# Designing a nanobody against a DUF4357 domain-containing protein

The target is a DUF4357 domain-containing protein from Pseudomonadota: MKKQSILHCDIKGLKARGYLVPNGFLVLKGSEAVHAERPSVKKWPWPRNMRQKLLEDGALIDKDVRLEFTEDVEFSSPSAAAAVIHGGHTNGLTAWKDWKGKTLKDMGSV

The starting nanobody, numbered sequentially along its chain: QVQLQESGGGLVQAGGSLKLSCTASGLNADIFALGWFRQIARKKREFVASITLSGGRTNYLDSVKGRFIISRDDAKNTLYLQMNSLKPEDTAVYYCAAAWFISSRFTESQFAYWGQGTQVTVSS

In silico complex, binder last:
Amino acid sequence: MKKQSILHCDIKGLKARGYLVPNGFLVLKGSEAVHAERPSVKKWPWPRNMRQKLLEDGALIDKDVRLEFTEDVEFSSPSAAAAVIHGGHTNGLTAWKDWKGKTLKDMGSV
Amino acid sequence: QVQLQESGGGLVQAGGSLKLSCTASGLNADIFALGWFRQIARKKREFVASITLSGGRTNYLDSVKGRFIISRDDAKNTLYLQMNSLKPEDTAVYYCAAAWFISSRFTESQFAYWGQGTQVTVSS
């Protein structure tokens, strides 16, 4: 298994960090997510449902103007993780980038 | 729709074994892990074991580690819990559950879908 670089997802001045794990994507404790959900959750409610579940569990907490991960959380895919952070359906292959700005798609990680 | 149904519960003497099954249907790409919880009396459901759908990584409650074995048959979409060296303390309703995400806490609040439960009674 190749050593994986820490990836980041920046949105509206918020910062989230994570990396690929075998068969999933790990979001690191302290990562931030947008507070408001995108209008798309009306059509595709899955990201809202997952964010609600994380908040009920306490793995995500409401910091008034943003949400914050209280622990490392593993998701099934980079897209699932990105959807939580962005507040709506998101392409994880383009949302997660290394320190040079190279996306997962650019790296051939699918 | 995700549906989970347990079977295999029953009465067994201490020191005995049981194998629980959970048939899963409607699993989607968002489900990350399956697991077993148990409810003793009127307490909250406690984590027993989990397995990730990809990679087959397992986790166990410390008190069952070495006695219980979680496994999955991908072809049959069936989750199993082999329970060996059973103790009266293992008496509980056992639930199959599915989660969208996993963290190190393994609480019932992390699991989104649940079966109806199967009773396991271990007599002394």

All structures and binding effects described here are computed predictions, not experimental measurements.

1. The first design makes two neighbouring mutations in the nanobody's CDR1, Phe32Tyr + Ala33Val, and comes out ahead of the starting sequence in the prediction. Phe32 rests against the target's Glu74, Phe75 and Ser76, where a strand runs into a loop. Tyrosine keeps that packing and adds a hydrogen bond to Glu74, as suits a ring with a hydroxyl group beside a carboxylate. In CDR3, Ser103 trades its hydrogen bond to the target's Glu71 for one to Asp57. Position 33 has no lasting contact with the target as either alanine or valine, so the tyrosine is the more obvious explanation, although the pair cannot be separated here. Both mutations carry forward.

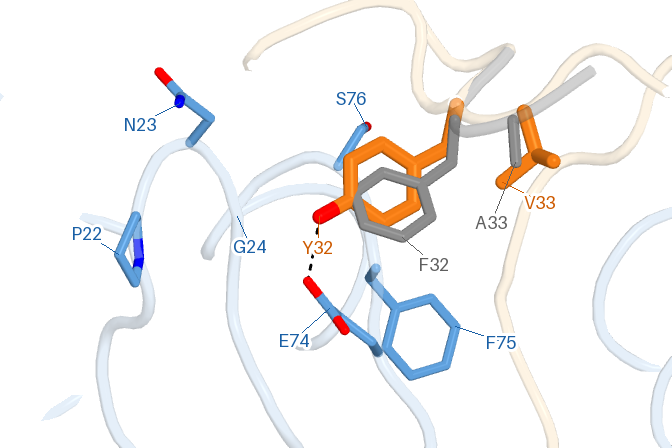
Phe32Tyr + Ala33Val near the target's Glu74, Phe75 and Ser76, with old side chains in gray, new ones in orange and target residues in blue. Each close-up shows one of several predicted models, with close polar atoms joined by dashes; the text follows the consensus of the predictions, so the two can differ.

2. Ser103Arg, in CDR3, gives a predicted gain over design 1. The serine offers a hydrogen bond to Asp57, on a target helix. Arginine is long enough to form salt bridges with both Asp57 and the loop residue Glu71, and it packs against Glu71 as well. The nanobody's Ser104 and Arg105 give up hydrogen bonds to this same patch, but a positive charge between the acidic side chains seems to more than repay the loss. This becomes the best design so far.

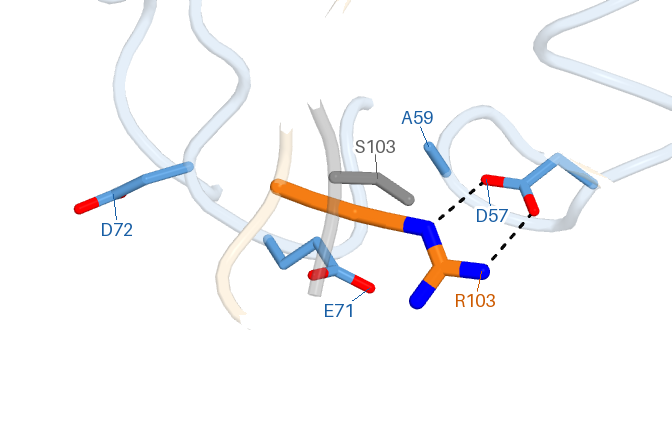
Ser103Arg with the target's Asp57, Ala59, Glu71 and Asp72.

3. With Trp100Gln + Arg105Met, both in CDR3, the modelled interface deteriorates sharply. Trp100 lays its broad ring against Asn49, Met50 and Lys53 on the target helix, whereas the smaller, polar glutamine only grazes Met50 and Lys53. The backbone hydrogen bond from the nanobody's Phe111 to Lys53 also disappears. Arg105 is only brushing the target's Glu71 by this stage, and methionine makes no steady contact. Lost tryptophan packing is the likelier cause, though removing a positive charge near an acidic patch could contribute. Neither mutation is kept.

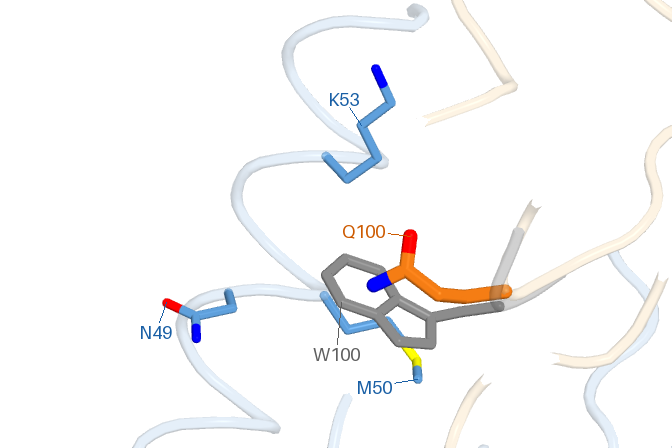
Trp100Gln beside the target's Asn49, Met50 and Lys53.

4. Ser54His + Phe111Tyr ranks lower than the best design so far. In CDR2, Ser54 both packs against the target's loop residue Asn23 and hydrogen bonds to it, while histidine retains only the packing. Position 111, in CDR3, binds the target's Lys53 through its backbone, and tyrosine does the same without finding a target partner for its added hydroxyl. Either larger side chain could be the poorer fit, and both are dropped.

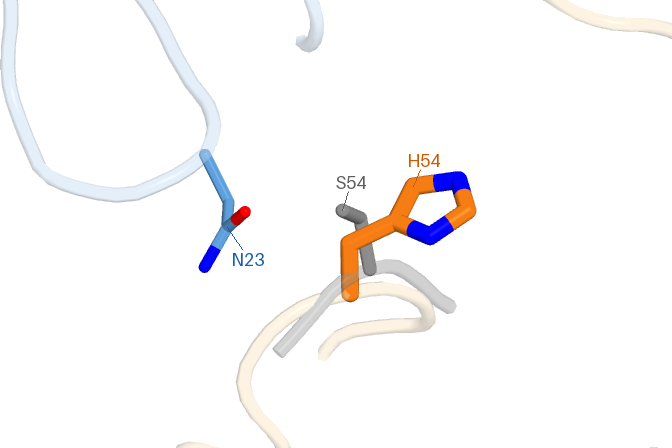
Ser54His next to the target's Asn23.

5. A single CDR3 mutation, Ile102Ser, brings a predicted loss. Residue 102 forms a backbone-to-backbone hydrogen bond with Glu74 on the target's strand, and that bond survives the swap. The nanobody's Thr107 even picks up a hydrogen bond to the target's Asp57, so the contacts do not explain the result. Perhaps the branched, hydrophobic isoleucine helps hold the loop in an extended shape suited to pairing with a strand. Ile102 stays.

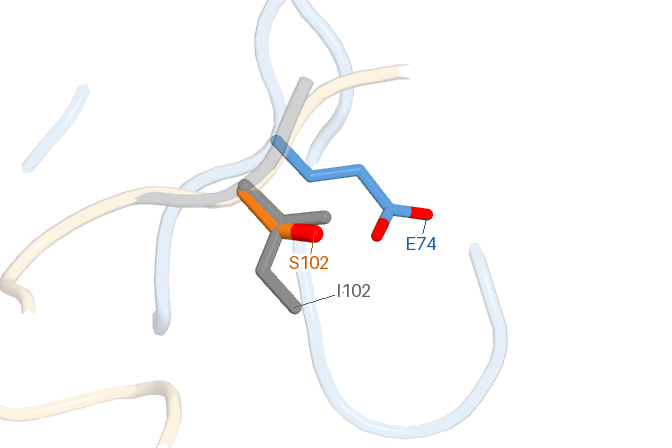
Ile102Ser alongside the target's Glu74.

6. Tyr32Trp + Ala112Gln falls far behind in the prediction. In the best design so far, Tyr32 packs along the target's Glu74, Phe75 and Ser76 and hydrogen bonds to Glu74, while Ala112 in CDR3 sits against the target's Lys53. The variant cannot be placed on the target with confidence, so there are no new contacts to interpret. Both replacements add bulk where the proteins already touch, and tryptophan also removes the tyrosine hydroxyl. Crowding at either site is plausible, and the pair is discarded.

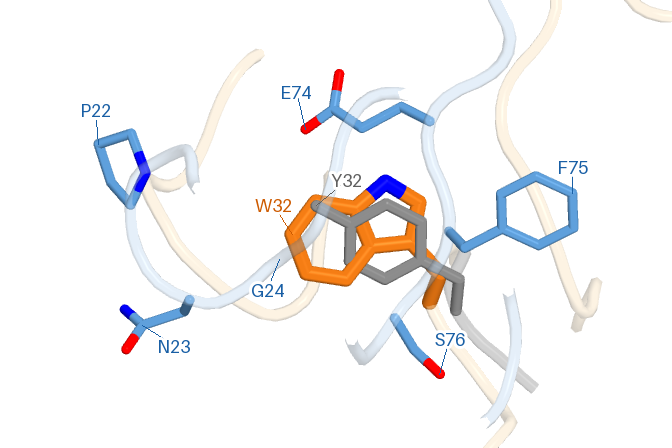
Tyr32Trp near the target's Asn23, Glu74, Phe75 and Ser76.

7. Ala112Tyr, on its own, produces a large predicted loss. Tyrosine packs against the target's Lys53, as alanine does, but the surrounding CDR3 contacts shift. Ser109 loses both its hydrogen bond and its packing with the target's Asp57, and Phe101 exchanges contact with Asp57 for contact with Met50. A large ring here appears to disturb how the loop sits on the helix. A preference for a small residue would also fit design 6, although that design does not isolate position 112. Alanine is retained.

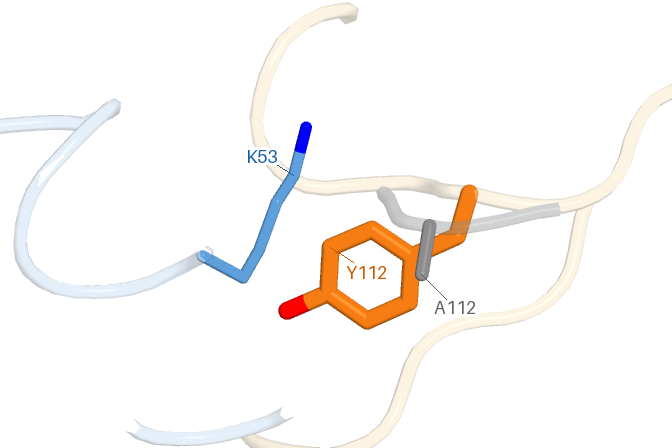
Ala112Tyr against the target's Lys53.

8. Ser109Thr leaves the prediction essentially unchanged. This CDR3 serine hydrogen bonds to the target's Lys53 through its backbone, and it also hydrogen bonds to Asp57 and packs against it. Threonine preserves the hydroxyl and reproduces all of these contacts. Its extra methyl group seems to be accommodated without adding anything useful, so the best design so far keeps its serine.

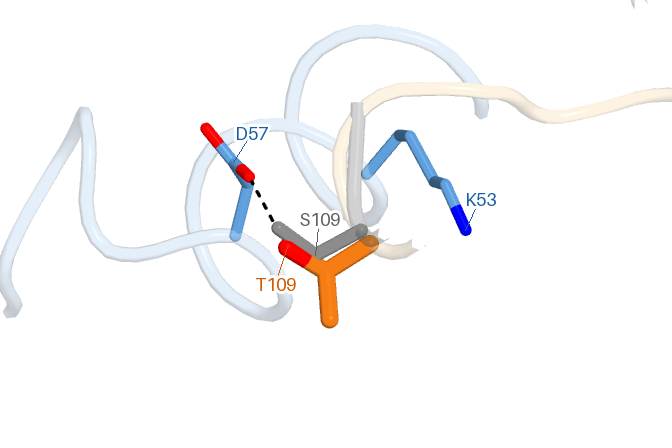
Ser109Thr with the target's Lys53 and Asp57.

9. Ser54Gly + Ser104Arg ranks about level with the best design so far. Glycine gives up the serine's hydrogen bond to the target's Asn23 and is left with only a glancing contact. At CDR3 position 104, arginine stays as loosely associated with the target's Glu71 as serine is, forming no salt bridge despite the opposite charges. Unless the two effects cancel, the bond to Asn23 is dispensable, which suggests that its loss alone does not explain design 4. Neither mutation carries forward.

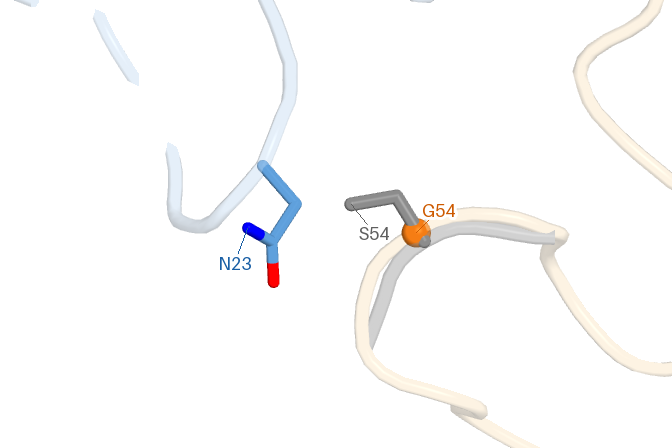
Ser54Gly beside the target's Asn23.

10. The next design, Tyr32Ser, comes out behind in the prediction. Serine finds a hydrogen bond to the backbone of the target's Ser76, and the nanobody's Ala29 gains a backbone hydrogen bond to that residue too. In exchange, the ring packing along Glu74, Phe75 and Ser76 is gone, together with the bond to Glu74 and the one between the nanobody's Ser54 and the target's Asn23. A hydroxyl alone is apparently no substitute for a ring that covers this surface and carries the hydroxyl out to Glu74. Tyr32 remains.

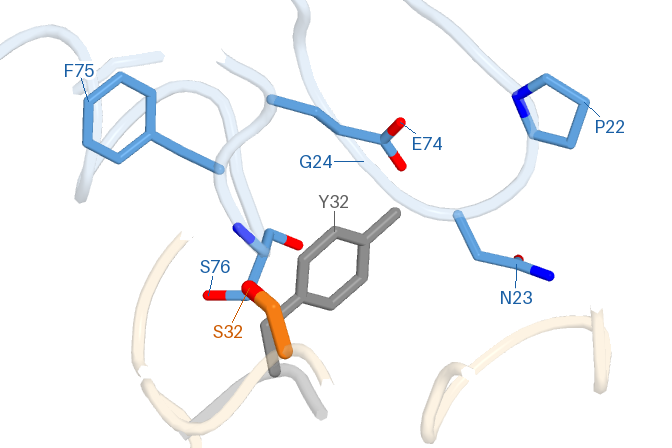
Tyr32Ser near the target's Asn23, Glu74, Phe75 and Ser76.

11. Ser104Asp makes no appreciable difference to predicted binding. The serine has only a faint contact with the target's Glu71, and aspartate brings a negative charge close to that glutamate. Like charges might be expected to repel, yet no clear penalty appears. Together with the arginine in design 9, this suggests that position 104 is fairly indifferent to charge, perhaps because water can reach it and screen the interaction. The mutation is not adopted.

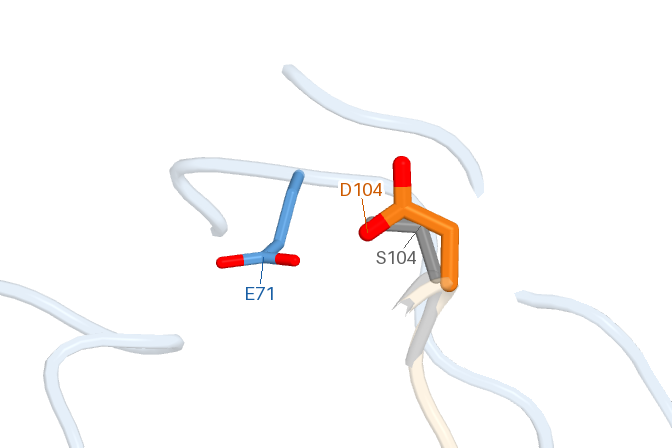
Ser104Asp close to the target's Glu71.

12. Back in CDR1, Ala29Val ranks far lower than the best design so far. Ala29 only skims the target's Ser76, yet with valine there is no reliable predicted arrangement of the complex. So slight a contact does not account for so large an effect. One possibility is that the branched side chain alters the shape of CDR1, which has to present Asp30 and Tyr32 to the target. Ala29 is left in place.

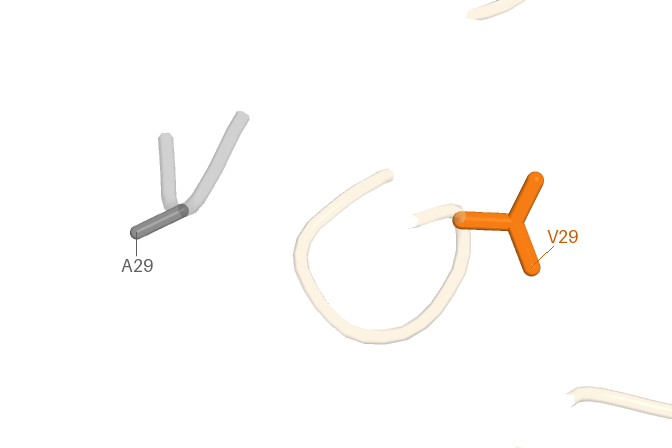
Ala29Val laid onto the earlier design's pose, with no target residue close enough to be drawn.

13. Arg103Lys is roughly a tie in the prediction. Like arginine, lysine forms salt bridges with the target's Asp57 and Glu71, and it packs against both. There are small adjustments elsewhere, with the nanobody's Thr107 gaining a hydrogen bond to Asp57 and Phe101 losing its contact there. Read alongside design 2, this suggests that what matters is a positive charge on a long, flexible side chain, and that either basic residue can supply it. Arginine stays.

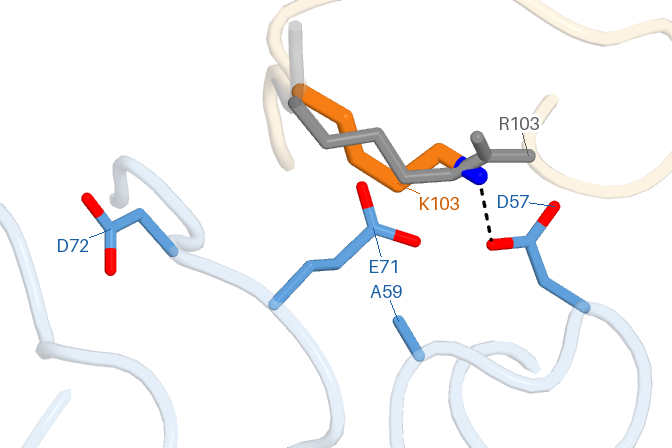
Arg103Lys with the target's Asp57, Ala59, Glu71 and Asp72.

14. With Asp30Asn, in CDR1, the modelled interface improves. Aspartate and asparagine both pack against the target's helical residues Trp46 and Met50, so the main local difference is the loss of a charge. A neutral amide is probably easier than a carboxylate to shield from water against these largely nonpolar side chains. The nanobody's Ser104 also gains a hydrogen bond to the target's Glu71, but that bond appears in the lower-ranked designs 3 and 4 as well, making it a weak explanation. This is now the best design so far.

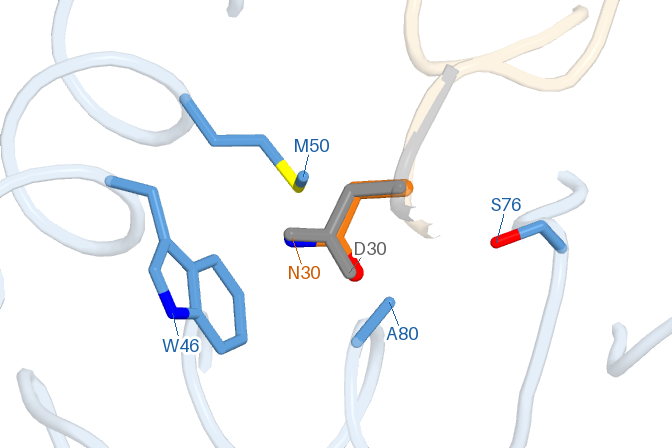
Asp30Asn with the target's Trp46, Met50, Ser76 and Ala80.

15. Phe101Arg, in CDR3, leads to a steep predicted loss against design 14. Phe101 sits between the target's helix and strand, touching Lys53, Leu54 and Asp57 on one side and Val73 and Phe75 on the other. With arginine, no trustworthy pose emerges. The likely reason is that this largely hydrophobic site suits a flat, nonpolar ring and poorly accommodates a buried charge, especially beside the positive Lys53. The phenylalanine is kept.

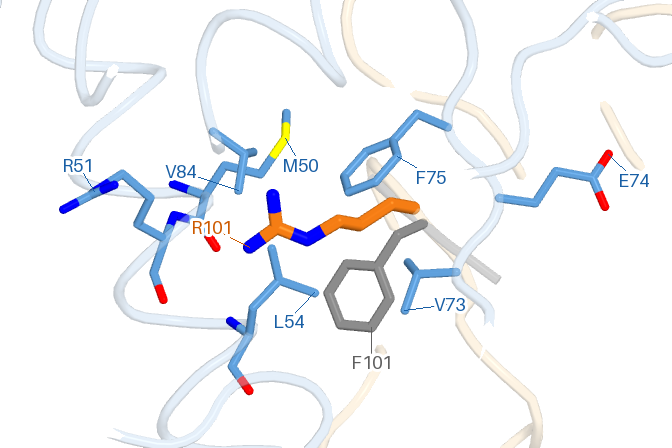
Phe101Arg laid onto the earlier design's pose, near the target's Met50, Leu54, Val73 and Phe75.

16. Phe101Arg + Ser104Thr also comes out far behind design 14 in the prediction. The mutations remove the ring that joins the target's helix and strand, and replace the serine that hydrogen bonds to the target's Glu71. Again the complex has no dependable pose. Since Phe101Arg alone is enough for a loss of this size, the design says little about threonine at 104 beyond its failure to compensate. Both mutations are set aside.

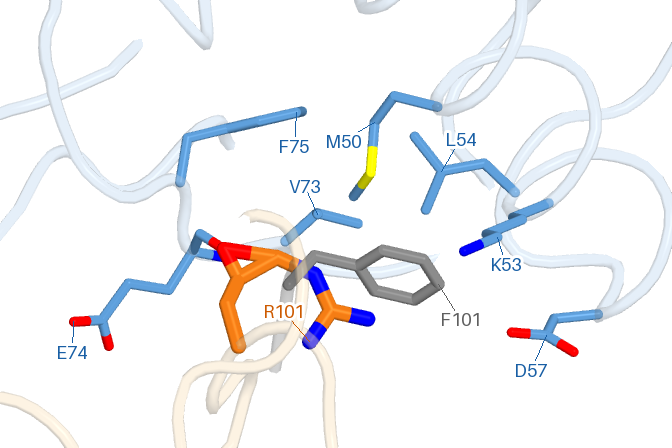
Phe101Arg among the target's Met50, Lys53, Leu54, Asp57, Val73 and Phe75.

The best design overall is design 14, which carries Asp30Asn + Phe32Tyr + Ala33Val + Ser103Arg. It ranks far higher than the starting nanobody in the prediction, with a confidently modelled interface.

Its sequence is: QVQLQESGGGLVQAGGSLKLSCTASGLNANIYVLGWFRQIARKKREFVASITLSGGRTNYLDSVKGRFIISRDDAKNTLYLQMNSLKPEDTAVYYCAAAWFIRSRFTESQFAYWGQGTQVTVSS

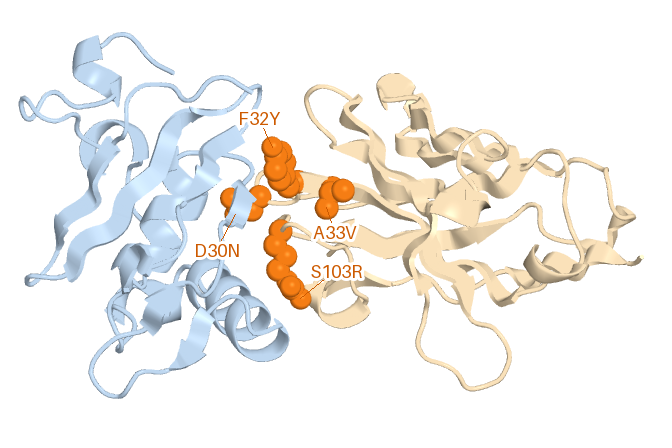
The whole final complex, with the target in pale blue, the nanobody in pale orange and the side chains that differ from the start as orange spheres.

For this target, the predictions favor a binder with an aromatic core in CDR3: Phe101 against the target's Leu54, Val73 and Phe75, and probably Trp100 across its Asn49, Met50 and Lys53. Next to these, they favor isoleucine over serine at 102, whose backbone pairs with the target's Glu74, and arginine or lysine at 103 to bridge the target's Asp57 and Glu71. Serine and threonine serve equally at 109, hydrogen bonding to Asp57. In CDR1, the preferred residues are a neutral asparagine at 30, against the target's Trp46 and Met50, and tyrosine at 32, combining ring packing with a hydrogen bond to Glu74. The binder's Arg57, never varied, adds a salt bridge to that same glutamate.

Binder position 104 appears tolerant, and position 54 may manage without its side chain. The changes to avoid, as far as the predictions go, are a charge in place of Phe101, loss of the ring at 32 or probably at 100, and bulkier replacements for the alanines at 29 and 112.